Reshaping a nanobody against ZapD

The target is the cell division protein ZapD from Thioalkalivibrio: MSQSLTFEQPLHERVRLLLRLEALNARFGDALESGRAFDHHEALVSLVDIYALVTRVDIKRELMGEIERQTVNLTRLANQPGIDADRFRETMDAQKRLHDALEEQAGALDHRVRGSEFFSSVRQRMALPGGAFDFDLPIYHYWLAQPNQARTELLLEWFQPLNTVAEATAQVLRYMRHSGNAEPVTAEDGYFERNLDTAHAWQLIRVTVDPALGVYPEISGGRQRFTVRFFAPGDFRERPVPAHVDVPFRLCCCAI

The starting binder is a 126-residue nanobody: EVQLVESGGGLVQAGDSLRLSCTASGRLSDVFAAAWFRQAPGKEREFVSVISLGSGGTDYADSVRGRFSISADSAKNTVYLQMNSLKPEDTAVYYCAVSRIFRPGGGGLPSHYDHWGQGTQVTVSS

The site is a helical surface. The binder's CDR1 and CDR2 loops lie near the target's Asn163 and Glu167, while CDR3 reaches the target's Phe28, Glu33, Leu156 and Phe159. Numbering is sequential along each chain, not by an antibody scheme. Every structure and binding verdict here comes from computation, not measurement.

Each candidate is built from and compared with the parent, the best design so far. Swaps are always in the binder, and contacts run from binder residue to target residue.

Candidate 1. With Ser52Arg, Gly54Thr and Arg100Leu, predicted affinity increases. In CDR2, Arg52 lies against the target's Glu167, where serine made a hydrogen bond, and Thr54 remains peripheral. In CDR3, Leu100 gives up arginine's salt bridge to the target's Glu153 but keeps the backbone hydrogen bonds to Gln160 and Asn163. The binder's Ile101 and Asp114 gain packing, while its Arg103 loses a salt bridge. A positive side chain beside a glutamate plausibly helps, though no swap is isolated. This becomes the parent.

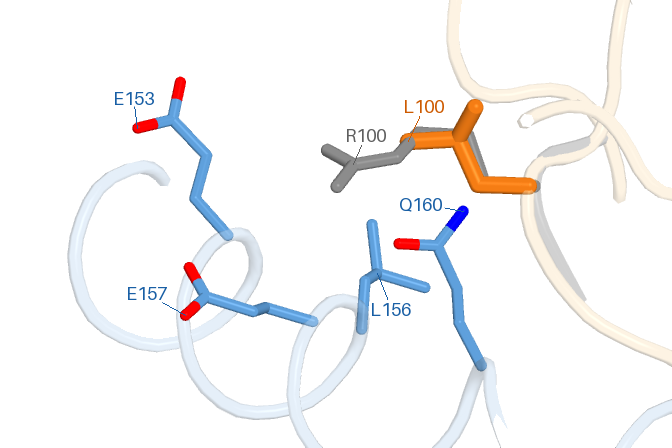
Arg100Leu near the target's Glu153, Leu156 and Gln160, with the old side chain gray, the new one orange and target residues blue. Throughout, dashed lines are the polar contacts of just the one model drawn; a bond that most other predictions lack is treated as absent in the text.

Candidate 2. Asp30Thr and Ser55Arg together score far below the parent. Thr30, in CDR1, preserves the backbone hydrogen bond to the target's Gln160. Arg55, in CDR2, reaches the target's Glu104 for a salt bridge, but abandons serine's hydrogen bond to Glu167 and packing on Leu98. The new charge pair apparently cannot replace that close fit.

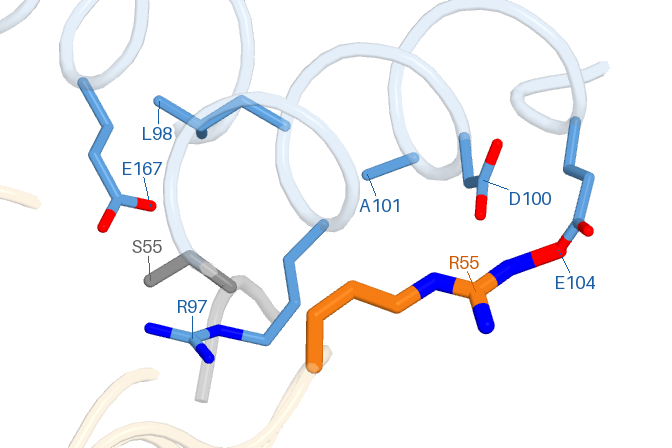
Ser55Arg with the target's Arg97, Leu98, Glu104 and Glu167.

Candidate 3. Leu100Pro, Ile101Met and Pro104Leu, all in CDR3, sharply reduce predicted binding. Proline has no amide hydrogen to donate, and position 100 loses its backbone bond to the target's Gln160. Met101 retains isoleucine's hydrophobic partners but leaves Gln160, and Leu104 lifts off the target's Ala26. The loop probably sits less snugly.

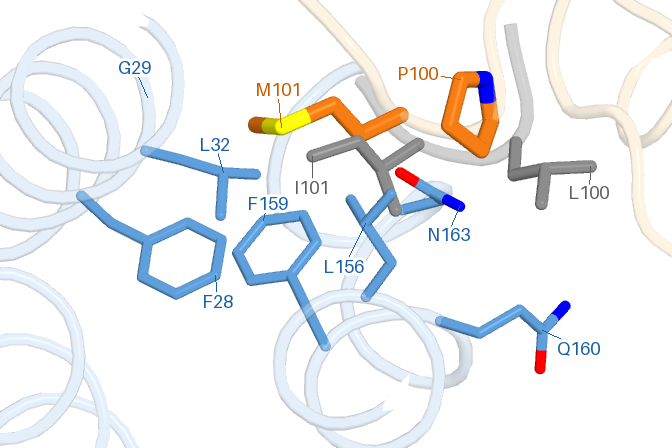
Ile101Met and Leu100Pro with the target's Phe28, Leu156, Phe159 and Gln160.

Candidate 4. Ser55Gln, Ile101Leu and Ser111Arg cause a large drop in predicted affinity. No reliable complex emerges, so new contacts cannot be read. In the parent, Ser55 and Ser111 hydrogen-bond to the target's Glu167 and Glu33, and Ile101 rests on a hydrophobic patch that may be sensitive to side-chain branching.

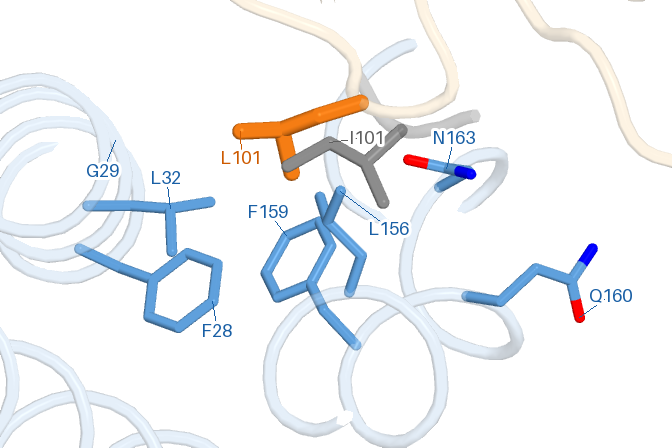
Ile101Leu with the target's Phe28, Leu156 and Phe159.

Candidate 5. The combination of Arg52Asp, Phe102Tyr and Asp114Trp is predicted to be very harmful. The model cannot place this binder with confidence. Asp52 would bring a negative charge to the target's Glu167, Tyr102 would add a hydroxyl near Ala166 and Ala170, and Trp114 would add bulk by Leu156. Any of these could contribute.

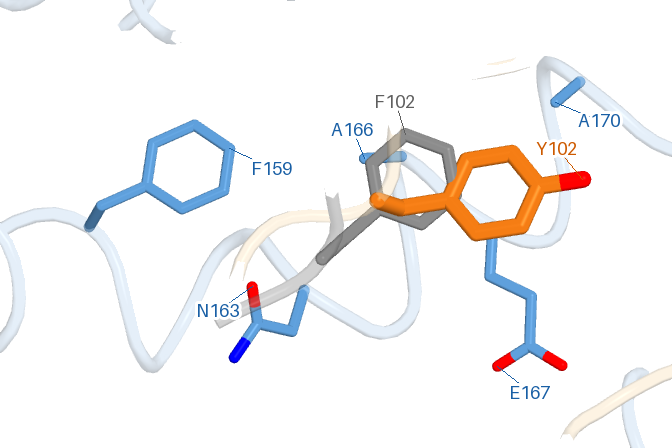
Phe102Tyr with the target's Ala166, Glu167 and Ala170.

Candidate 6. Phe32His, Pro104Tyr and Ser111Arg leave predicted binding essentially unchanged. In CDR1, the His32 ring covers the target's Asn163 and Glu167 as phenylalanine did. Tyr104 spreads from the target's Ala26 onto Glu22, Asn25 and Ala170, and Arg111 turns a hydrogen bond with Glu33 into a salt bridge. The added contacts bring no net gain, so the parent stays.

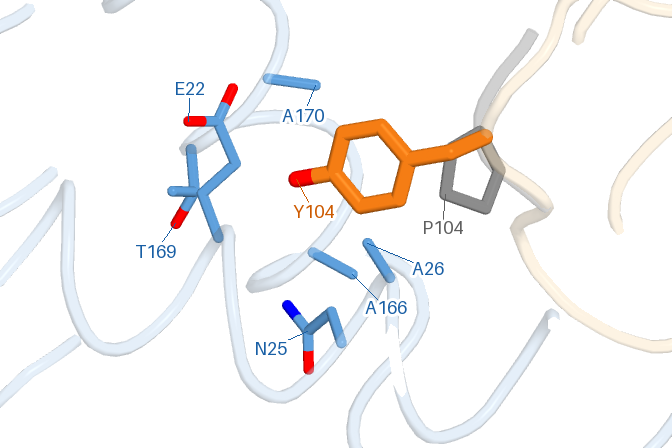
Pro104Tyr with the target's Glu22, Asn25, Ala26 and Ala170.

Candidate 7. Carrying Phe32Gly, Ser55Asp and Leu100Phe, the binder badly underperforms in silico. Its docking is too uncertain to interpret. Gly32 removes the ring that covered the target's Asn163, Asp55 risks repulsion from Glu167, and Phe100 enlarges the side chain beside Gln160.

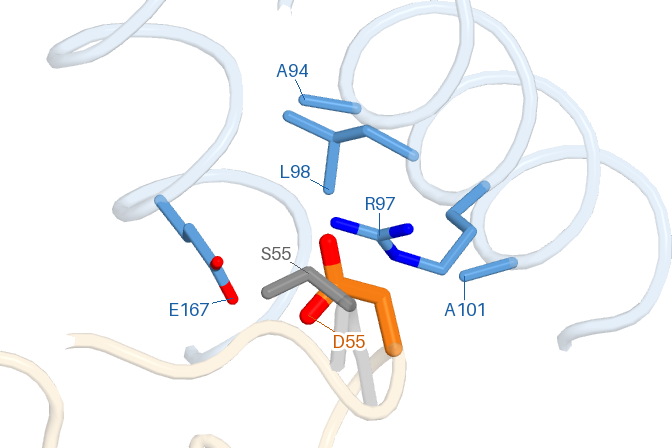
Ser55Asp with the target's Arg97, Leu98 and Glu167.

Candidate 8. Leu28Thr and Gly57Ile improve predicted binding. Position 28, in CDR1, makes no lasting contact before or after. In CDR2, Ile57 packs against the target's Ala94 and Gln171, which glycine left uncovered. The binder's Asp30 and Arg52 also gain salt bridges, to the target's Arg112 and Glu167 respectively. Ile57's added surface is the likelier cause, although Thr28 could act indirectly. Both swaps pass into the new parent.

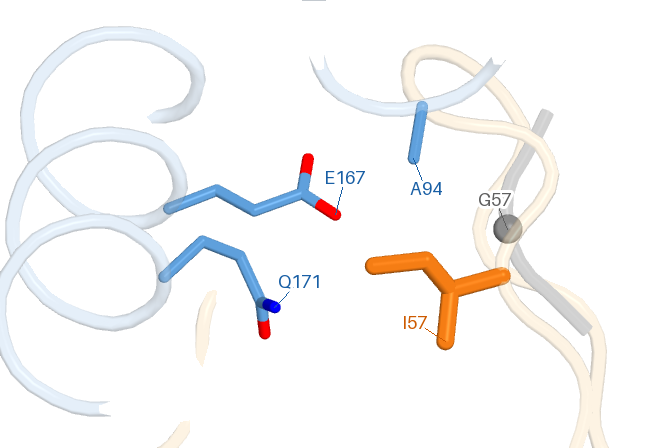
Gly57Ile with the target's Ala94, Glu167 and Gln171.

Candidate 9. Predicted affinity decreases steeply with Phe32Trp, Thr54Pro and Pro104Gly. Trp32 keeps phenylalanine's partners, but Gly104 lets go of the target's Ala26. Pro54 grazes less of the target than threonine did, and its CDR2 neighbours Arg52, Ser55 and Ile57 each lose a contact, suggesting that proline distorts the loop.

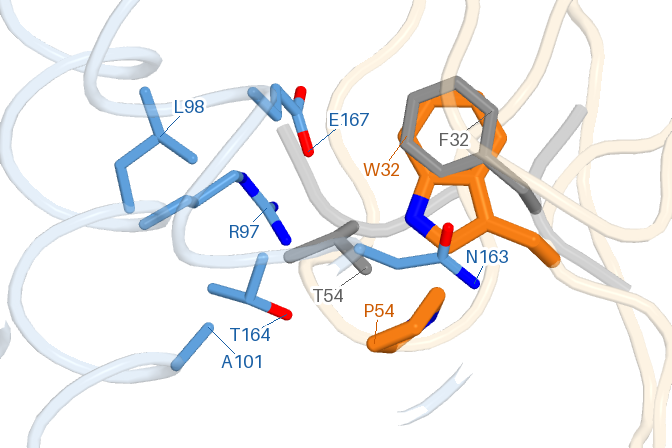
Phe32Trp and Thr54Pro with the target's Leu98, Asn163, Thr164 and Glu167.

Candidate 10. Phe32Arg with Leu100Val scores below the parent. Despite its charge, Arg32 forms no salt bridge with the target's Glu167 and keeps only Asn163. Val100 touches the target's Leu156 but loses the backbone bond to Gln160. The binder's Asp30 and Arg52 also lose their salt bridges, so the cost may be spread across the loops.

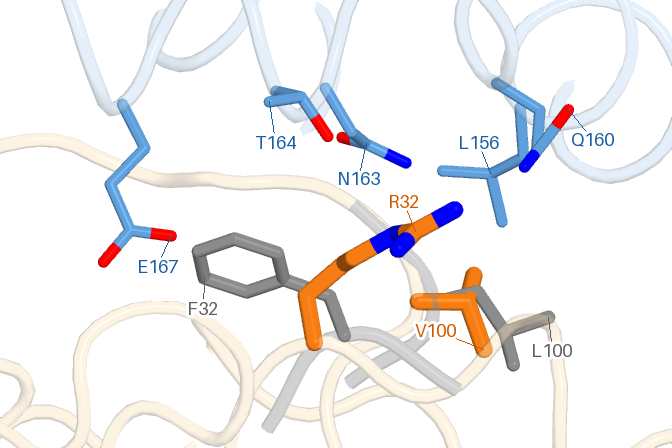
Leu100Val and Phe32Arg with the target's Leu156, Gln160, Asn163 and Glu167.

Candidate 11. Under Phe32Gln and Ile101Tyr, predicted binding is reduced. Gln32, like arginine, misses the target's Glu167, which hints that a ring covers this spot better than a flexible chain. Tyr101 extends to the target's Gly29 and Leu32 but leaves Gln160. The salt bridges from the binder's Asp30 and Arg52 again disappear.

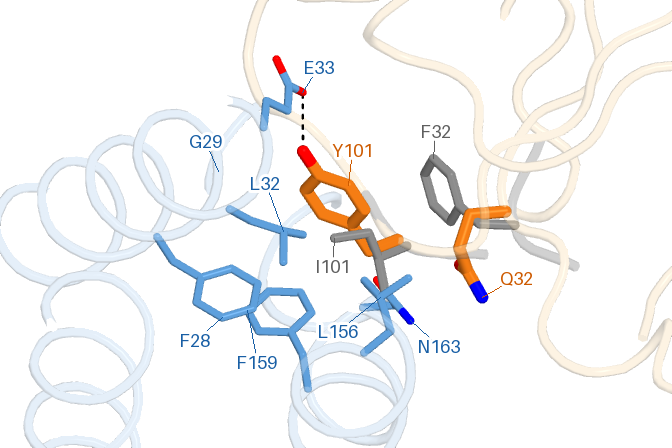
Ile101Tyr and Phe32Gln with the target's Leu32, Leu156, Phe159 and Asn163.

Candidate 12. Arg52Gln, Ser55Pro and Asp114Glu fall far short of the parent in silico. No trustworthy binding mode is found. Gln52 lacks the charge that paired with the target's Glu167, and Pro55 lacks the hydroxyl that bonded to it, so two links to one glutamate are probably lost together. Glu114 lengthens the side chain beside the target's Leu156.

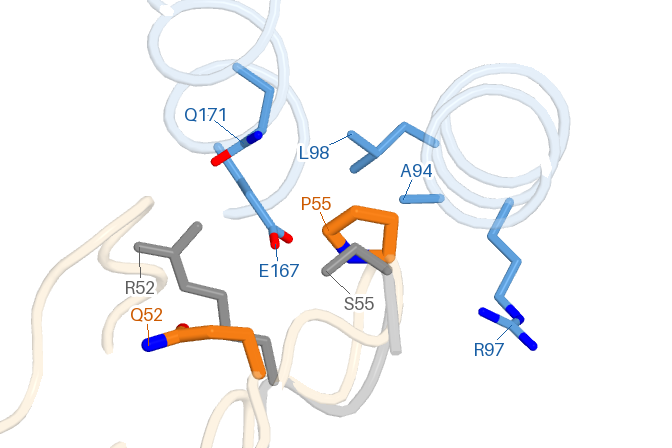
Ser55Pro and Arg52Gln, laid onto the parent's pose, with the target's Arg97, Glu167 and Gln171.

Candidate 13. Ser55Val, Gly56Val and Asp114Arg greatly lower predicted affinity. Val55 keeps the backbone bond to the target's Arg97 and still meets Leu98, but cannot hydrogen-bond to Glu167 as serine did. Val56, like glycine, only brushes Arg97, while the binder's Ile57 slips off the target's Ala94. Arg114 shifts from the target's Leu156 to Thr152. The missing hydroxyl and a stiffer CDR2 are plausible causes.

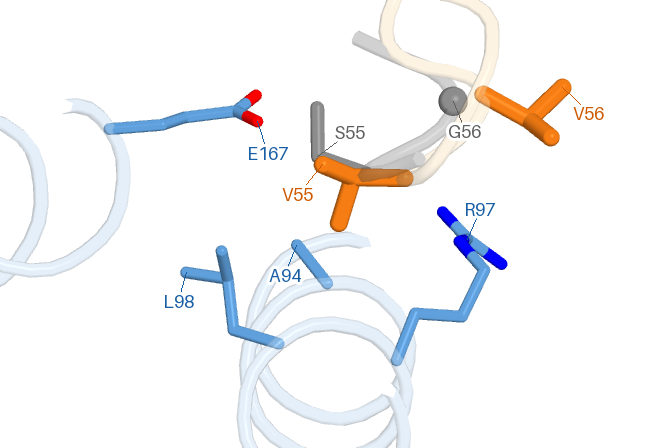
Ser55Val and Gly56Val with the target's Ala94, Arg97, Leu98 and Glu167.

Candidate 14. Ser55Asn, Ile101Leu and Phe102Leu score far below the parent. The complex is not resolved reliably enough to show why. Asn55 is polar but bulkier than serine, Leu101 reshapes the contact with the target's Leu156 and Phe159, and Leu102 removes the ring lying across Ala166, Glu167 and Ala170.

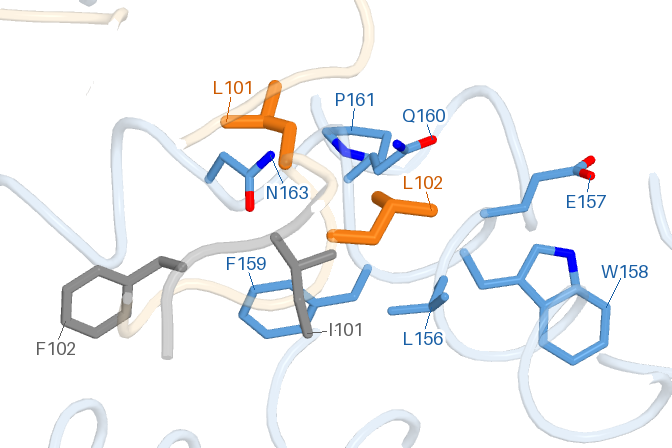
Ile101Leu and Phe102Leu, laid onto the parent's pose, with the target's Leu156, Phe159, Gln160 and Asn163.

The best design is candidate 8, which combines Leu28Thr, Ser52Arg, Gly54Thr, Gly57Ile and Arg100Leu. It has a confidently modelled interface and far outperforms the start in silico.

Its sequence is: EVQLVESGGGLVQAGDSLRLSCTASGRTSDVFAAAWFRQAPGKEREFVSVIRLTSGITDYADSVRGRFSISADSAKNTVYLQMNSLKPEDTAVYYCAVSLIFRPGGGGLPSHYDHWGQGTQVTVSS

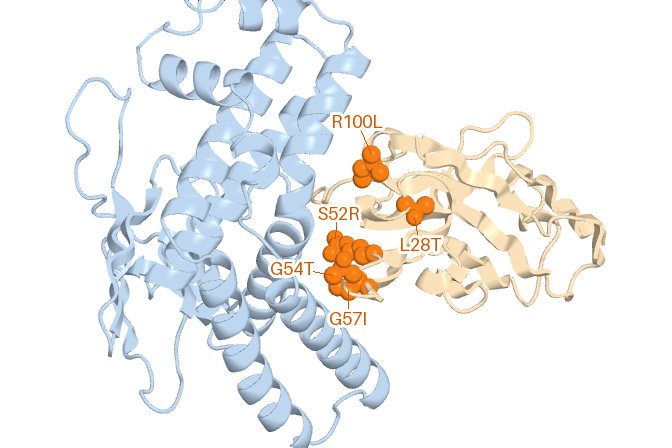
The final complex, target pale blue and binder pale orange, with side chains that differ from the start as orange spheres.

The predictions favor a binder that surrounds the target's Glu167 with a positive Arg52, a small hydroxyl-bearing Ser55, and rings at positions 32 and 102. They favor hydrophobic Ile57 against the target's Ala94 and Gln171, and Ile101 against Leu156 and Phe159. Backbone bonds from binder positions 30, 100 and 102 hold the target's Gln160 and Asn163, and the binder's Asp30 pairs with the target's Arg112. Binder positions 104 and 111 appear more tolerant.

The predictions disfavor replacing the binder's Ser55 or Ile101, removing the charge at 52 or the ring at 32, placing acids near the target's Glu167, and introducing prolines into the contacting loops. Because swaps always came in groups, each of these preferences remains an inference.